Shaping a minibinder against a fumarylacetoacetase-like protein

The binder covers a mixed surface on its target, a fumarylacetoacetase-like C-terminal domain-containing protein from Sinomicrobium sp. An aromatic-rich helix lies beside a strand, with charged residues around the rim. All structures and binding changes here come from computation, and none has been measured.

The target sequence: MEVVLKISKGGKYIREENAGKHFDEIGLGIDFTARDLQSKLKEKGLPWELAKGFDGSAVISEFFKKEDFDLQNLNFSLIKNKEKVQEGNTSLMLFRPENIIAFVSRYFTLRTGDLIFTGTPKGVGKISENDILEAYLEDQKVLDLRIQ

The 72-residue starting binder: NLLDEYLKLNFPGSYDPDDLPDVPLILIEEIEDPEGLTIRTYIDENGNRYIIVYDEDGRILMQIKIYRELLQ

Predicted structure:
Amino acid sequence: MEVVLKISKGGKYIREENAGKHFDEIGLGIDFTARDLQSKLKEKGLPWELAKGFDGSAVISEFFKKEDFDLQNLNFSLIKNKEKVQEGNTSLMLFRPENIIAFVSRYFTLRTGDLIFTGTPKGVGKISENDILEAYLEDQKVLDLRIQ
Amino acid sequence: NLLDEYLKLNFPGSYDPDDLPDVPLILIEEIEDPEGLTIRTYIDENGNRYIIVYDEDGRILMQIKIYRELLQ
């Protein structure tokens, strides 16, 4: 589960000191790269290419104004079936949102509406059918979903 | 150890240098930075970009996904 930045103003060669002008909103995202599904299809001898057709999806929360949070010290957590399986804090990020925006924009032109997934803590484990996932920004639940 | 915990929280791929996304990816660009970094840009079938940064020793330093909705 990752902190997601929503780009509000595009650009290329964005300097770190200006990066804050390029996003106004944050959210949480879960990228289901279909690692578990693809592994299950291979194990049963089914075509694993179907996994990539399923895996085009990420689940993204609604977006929130970044000013409503302290991006220098923001807790986020993932609960699976009533058990906390991931916990993170933005203060532990080696590369902050501003660093990421500046770096990526040296090589890739950002556009309004681009969503940047900033990386995920390890430890979520296997995601199985009928799992209930709940994600929190601080104490605020922002995702609540059942895996089908 | 604290360094391992830090890397797991901020660079999930840097703990396992072979931990690429488990979807078909097409390498569309590779750049070597003058400072010794290797930047590879992959694209999936939906147009999402995966930017993976490697240090001089081939370790994954950063992995970023950029999702862009395609206009009709």

The binder's fourth strand pairs with the target's backbone at L115 and F117, while its hydrophobic strand residues cover the target's helix from I100 to Y107. Each mutant is compared with the parent sequence, the best design so far, and its substitutions carry forward only if predicted binding improves.

What happens with L to V at position 9, N to L at 10, P to I at 12 and D to E at 33? Predicted binding is reduced. Only the binder's D33 had firm contacts, with the target's R106 and Y107. The mutant cannot be placed reliably, so the cause is unclear.

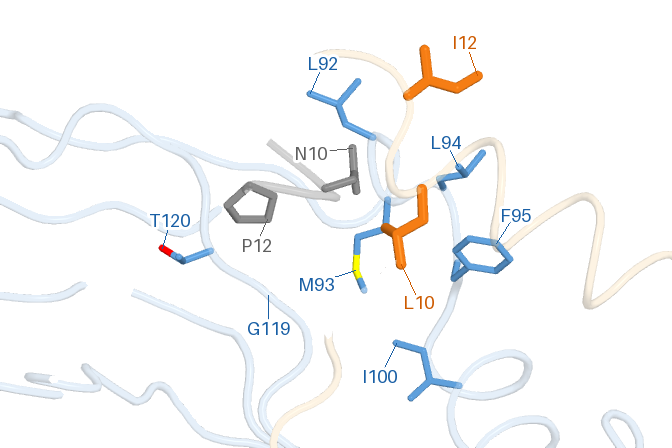
N to L at 10 and P to I at 12, overlaid on the parent's pose near target L94 and T120 (old side chains gray, new orange, target blue). These views use one predicted model apiece and draw its polar contacts as dashes; some don't hold up in repeat predictions, and the text doesn't count them.

How about Y to F at position 15, N to T at 46, Q to R at 63 and I to A at 66? This mutant comes out behind in the prediction, with no dependable pose. The binder's I66 rested against the target's F108 and D114, so the smaller alanine may leave a gap.

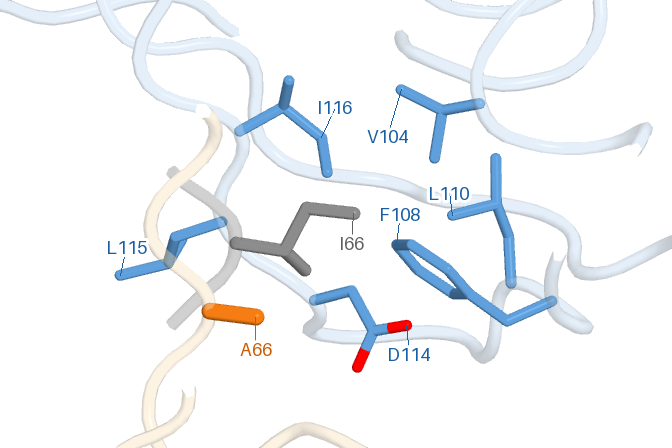
I to A at 66, with target F108, D114 and I116.

What follows from K to H at position 8, L to I at 9, P to L at 12 and D to Q at 16? Predicted binding is unchanged. These helix and loop positions graze the target at most. As the binder shifts, its I9 takes over from P12 in brushing the target's T120.

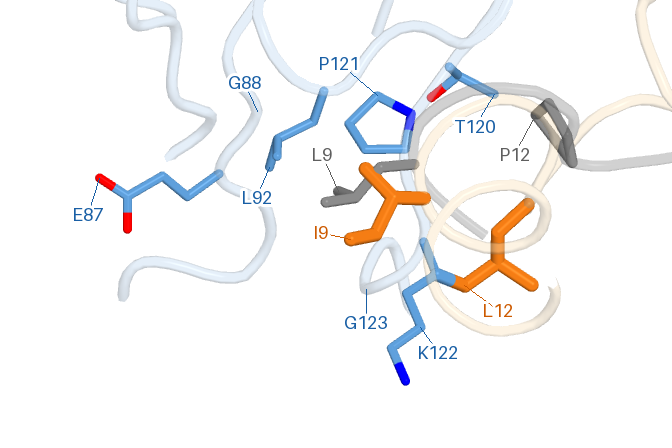
P to L at 12 and L to I at 9, near target T120 and K122.

And K to Y at position 8, F to Y at 11, P to L at 12 and D to G at 22? The prediction stays about level. The binder's Y11 nestles against the target's F76, L92 and M93, and backbone hydrogen bonds form to the target's T120 and L92. Losing the binder's D22 contact with target R35 may offset these gains.

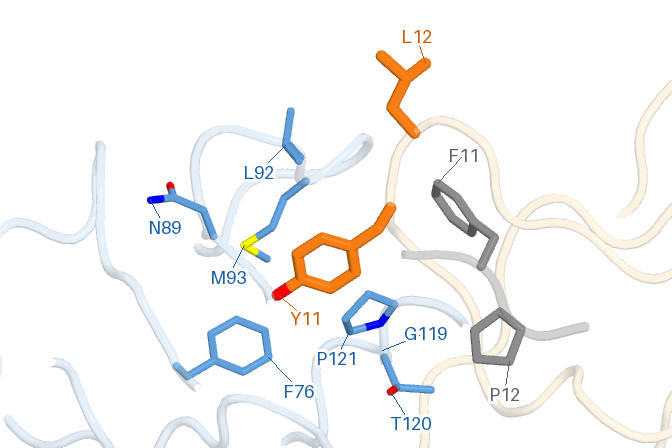
F to Y at 11 and P to L at 12 near target L92 and M93, with the parent overlaid on the new pose.

What do L to M at position 9, P to N at 12, V to N at 23 and I to L at 39 do? They leave predicted binding much the same. The binder's position 23 lets go of target T33, but its L39, an isomer of isoleucine, still covers the target's F103 and Y107.

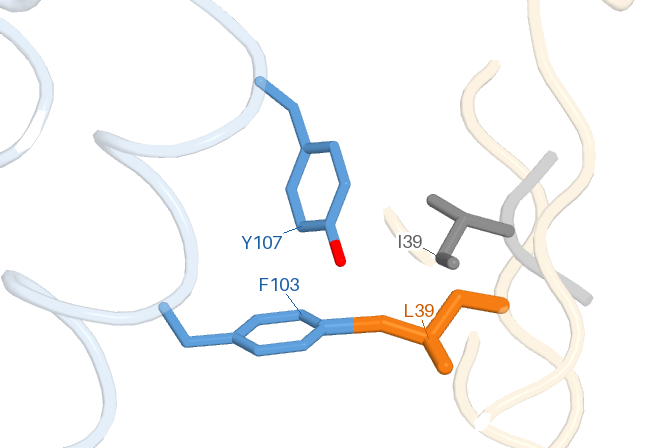
I to L at 39, with target F103 and Y107.

What about Y to W at position 6, D to E at 22, Y to W at 67 and R to V at 68? The combination is predicted to diminish binding, and its placement is uncertain. The binder's Y67 lay against target F117, and its R68 formed a salt bridge with target D114. Valine cannot replace that charge, and tryptophan may crowd the paired strands.

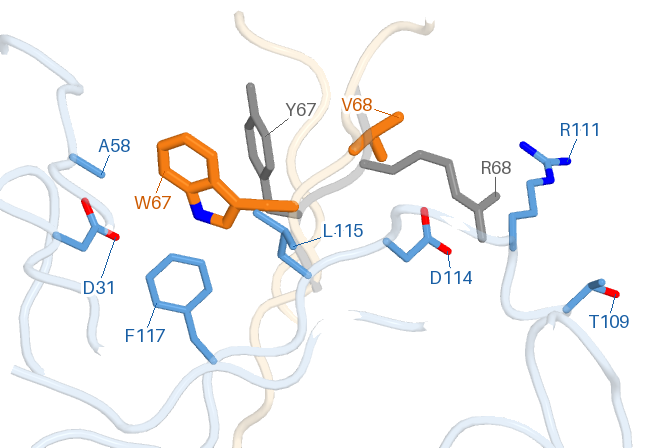
Y to W at 67 and R to V at 68, with target D114 and F117.

How does the binder fare with L to Y at position 9, I to Y at 64 and K to Y at 65? Predicted binding is reduced, and no reliable pose emerges. Its I64 fitted against the target's I100 and V104, where tyrosine may be too bulky. Replacing its K65 also removes the charge that paired with target D31.

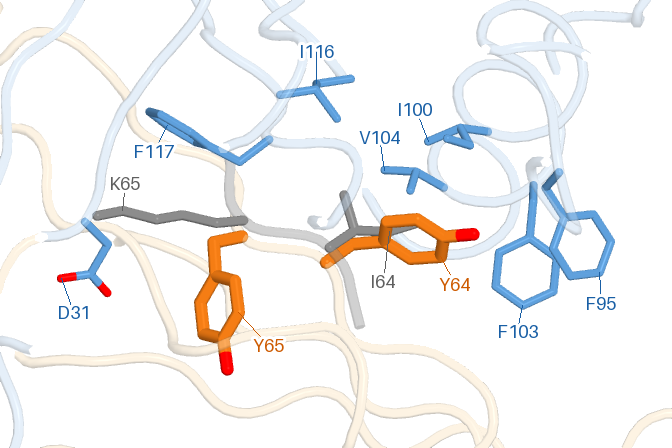
I to Y at 64 and K to Y at 65, with target D31, I100 and V104.

What comes of L to I at position 9, P to E at 24, L to P at 27 and D to E at 33? Predicted binding holds steady, although the binder sits differently. Its position 33 leaves the target's R106 and Y107, while its E24 pairs with target R15, perhaps trading one salt bridge for another.

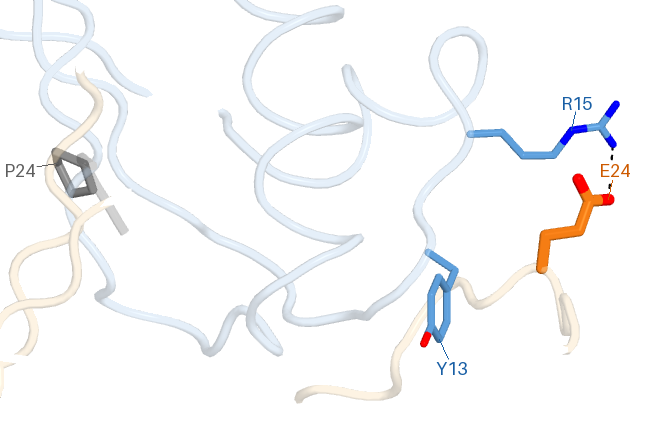
P to E at 24 near target Y13 and R15, with the parent overlaid on the new pose.

What if the substitutions are L to F at position 3 and I to V at 39? The prediction is essentially unchanged. The binder's F3 finds no lasting partner. Its shorter V39 keeps target Y107 but loses F103, suggesting that this contact is dispensable.

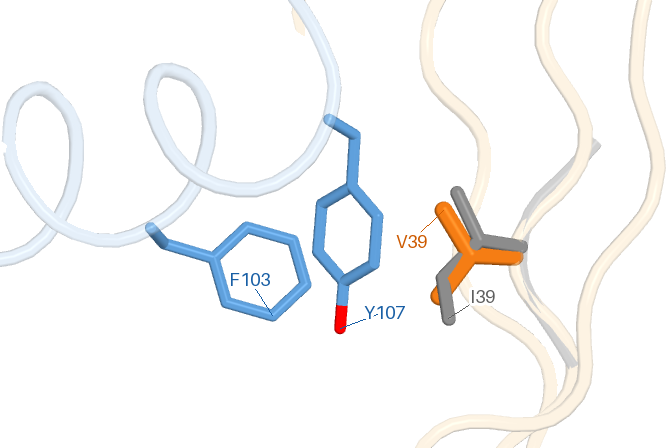
I to V at 39, with target F103 and Y107.

How do D to E at position 33, I to V at 39 and K to R at 65 fare? Predicted binding is improved, and this becomes the parent sequence. The binder's E33 keeps its links to target R106 and Y107, and its R65 adds packing to the salt bridge with target D31. Its V39 again loses target F103, but a shift brings its I51 against the target's F103, Y107 and F108. No single substitution can claim the gain.

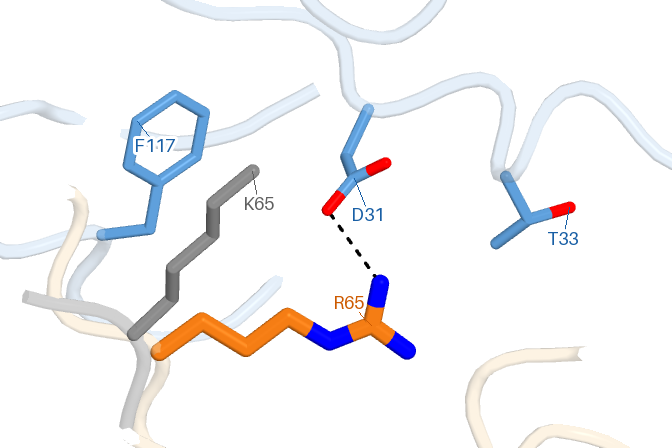
K to R at 65, with target D31, T33 and F117.

What happens with Y to V at position 6, N to L at 10, I to L at 31 and D to Y at 44? Predicted binding is about the same. In a different pose, the binder's L10 meets target L50 and its Y44 meets target G53, while its L31 retains target Y107. The added contacts bring no clear advantage.

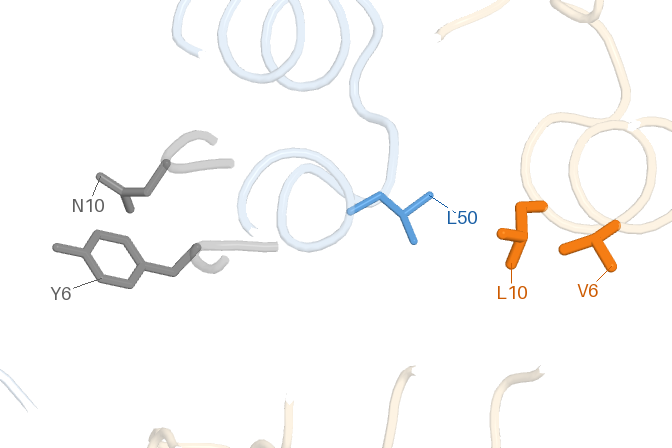
N to L at 10 and Y to V at 6, with target L50 and the parent overlaid on the new pose.

And D to L at position 4 with I to V at 51? The pair is predicted to boost binding and is kept. The binder's smaller V51 gives up some packing, but its first helix now engages: L4 lies on target F103, and L3 on target F95 and N99. Leucine plausibly suits this oily patch better than a charged aspartate.

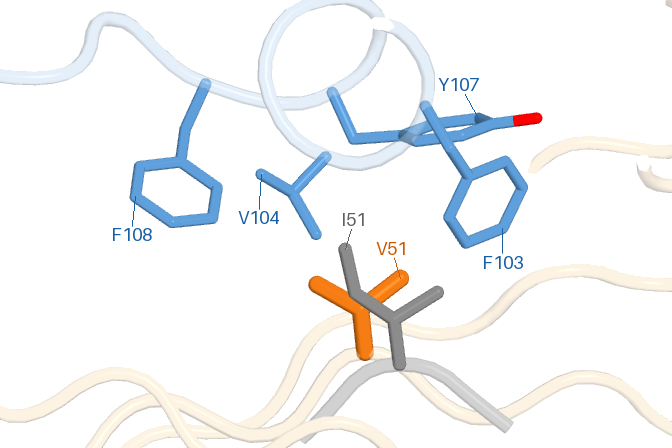
I to V at 51, with target F103, V104, Y107 and F108.

What about N to D at position 1, L to F at 3, F to V at 11 and E to Q at 29? This mutant comes out ahead in the prediction and becomes the parent sequence. The binder's D1 forms a salt bridge with target R106, and its Q29 hydrogen-bonds to the backbone of target Y107. Its F3 sets an aromatic ring against the target's F95 and F103, while its V11 only skims target L94. Both polar pairing and ring packing may contribute.

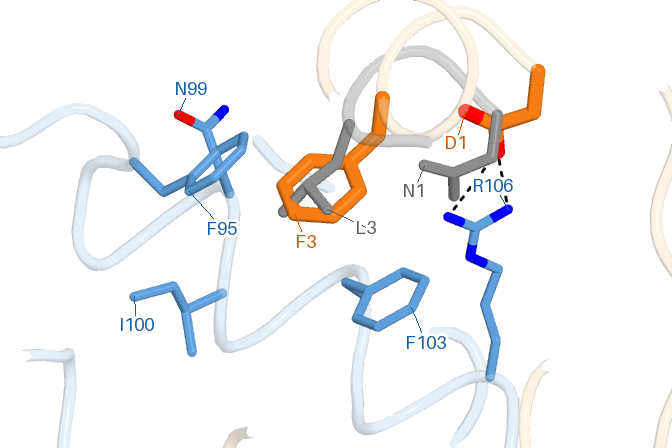
L to F at 3 and N to D at 1, with target F95, F103 and R106.

What do L to P at position 2, L to D at 9, L to F at 37 and L to A at 61 do? Predicted binding is improved, so all four carry forward. None holds a contact with the target. Elsewhere, the binder's E33 gains packing against target Y107 and its V39 loses a regained contact with target F103, which hardly explains the result.

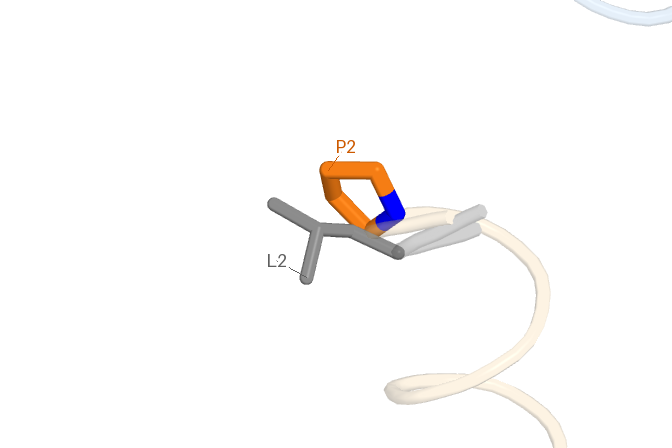
L to P at 2, with no target residue close enough to draw.

How about R to K at position 65 with R to F at 68? Predicted binding is unchanged. The binder's K65 preserves the salt bridge to target D31. Its F68 loses the bridge to target D114 but lies against that residue, G113 and R111. Removing a positive charge beside target R111 may compensate.

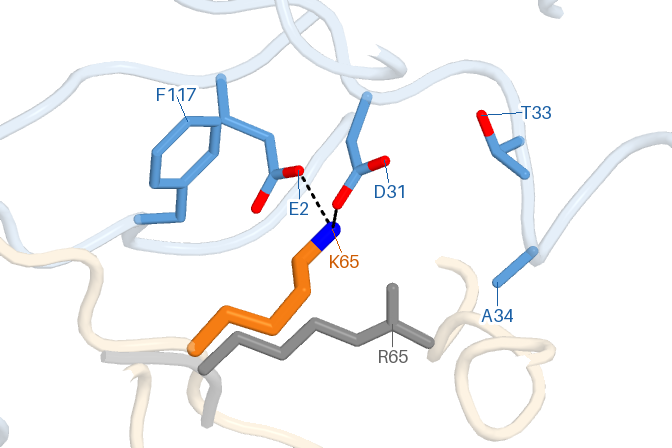
R to K at 65, with target D31, T33 and F117.

What comes of V to I at position 51 with R to K at 65? The mutant draws level with the parent sequence in the prediction. The binder's I51 adds contact with target Y107, while its K65 loses a hydrogen bond to target T33 but keeps D31 and F117. These conservative swaps appear tolerable together.

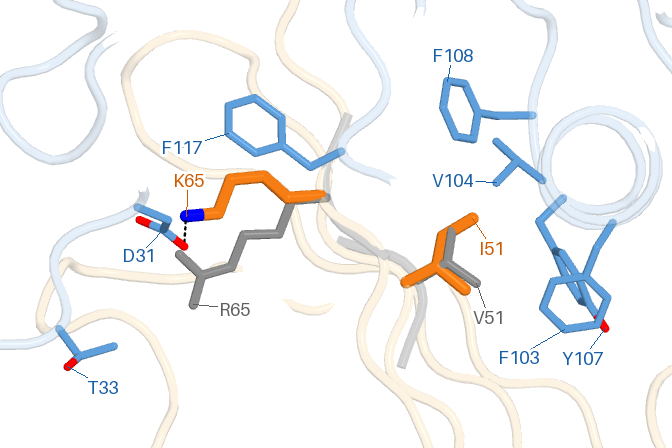
R to K at 65 and V to I at 51, with target D31, Y107 and F117.

The best design comes out far ahead of the start in the prediction. It carries D1, P2, F3, L4, D9, V11, Q29, E33, F37, V39, V51, A61 and R65.

Its sequence: DPFLEYLKDNVPGSYDPDDLPDVPLILIQEIEEPEGFTVRTYIDENGNRYVIVYDEDGRIAMQIRIYRELLQ

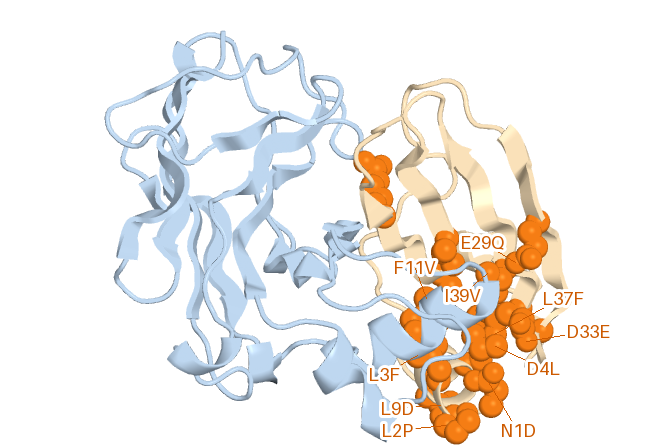
The final complex, with the target pale blue, the binder pale orange and substituted side chains as orange spheres.

The predictions favor a binder whose positions 65 and 67 pair with the target's backbone, with arginine or lysine at 65 facing target D31. Around the target's helix, they favor aliphatic side chains: isoleucine at binder positions 64 and 66, with some latitude at 31, 39 and 51. Hydrophobic residues at binder positions 3 and 4 extend the cover over target F95 and F103, flanked by an acid near target R106 and a hydrogen-bond donor near the backbone of target Y107.

The changes to avoid appear to lie in the binder's fourth strand: shrinking 66, enlarging 64 or 67, or removing the charge at 65. Each came with other substitutions, so those warnings remain inferences.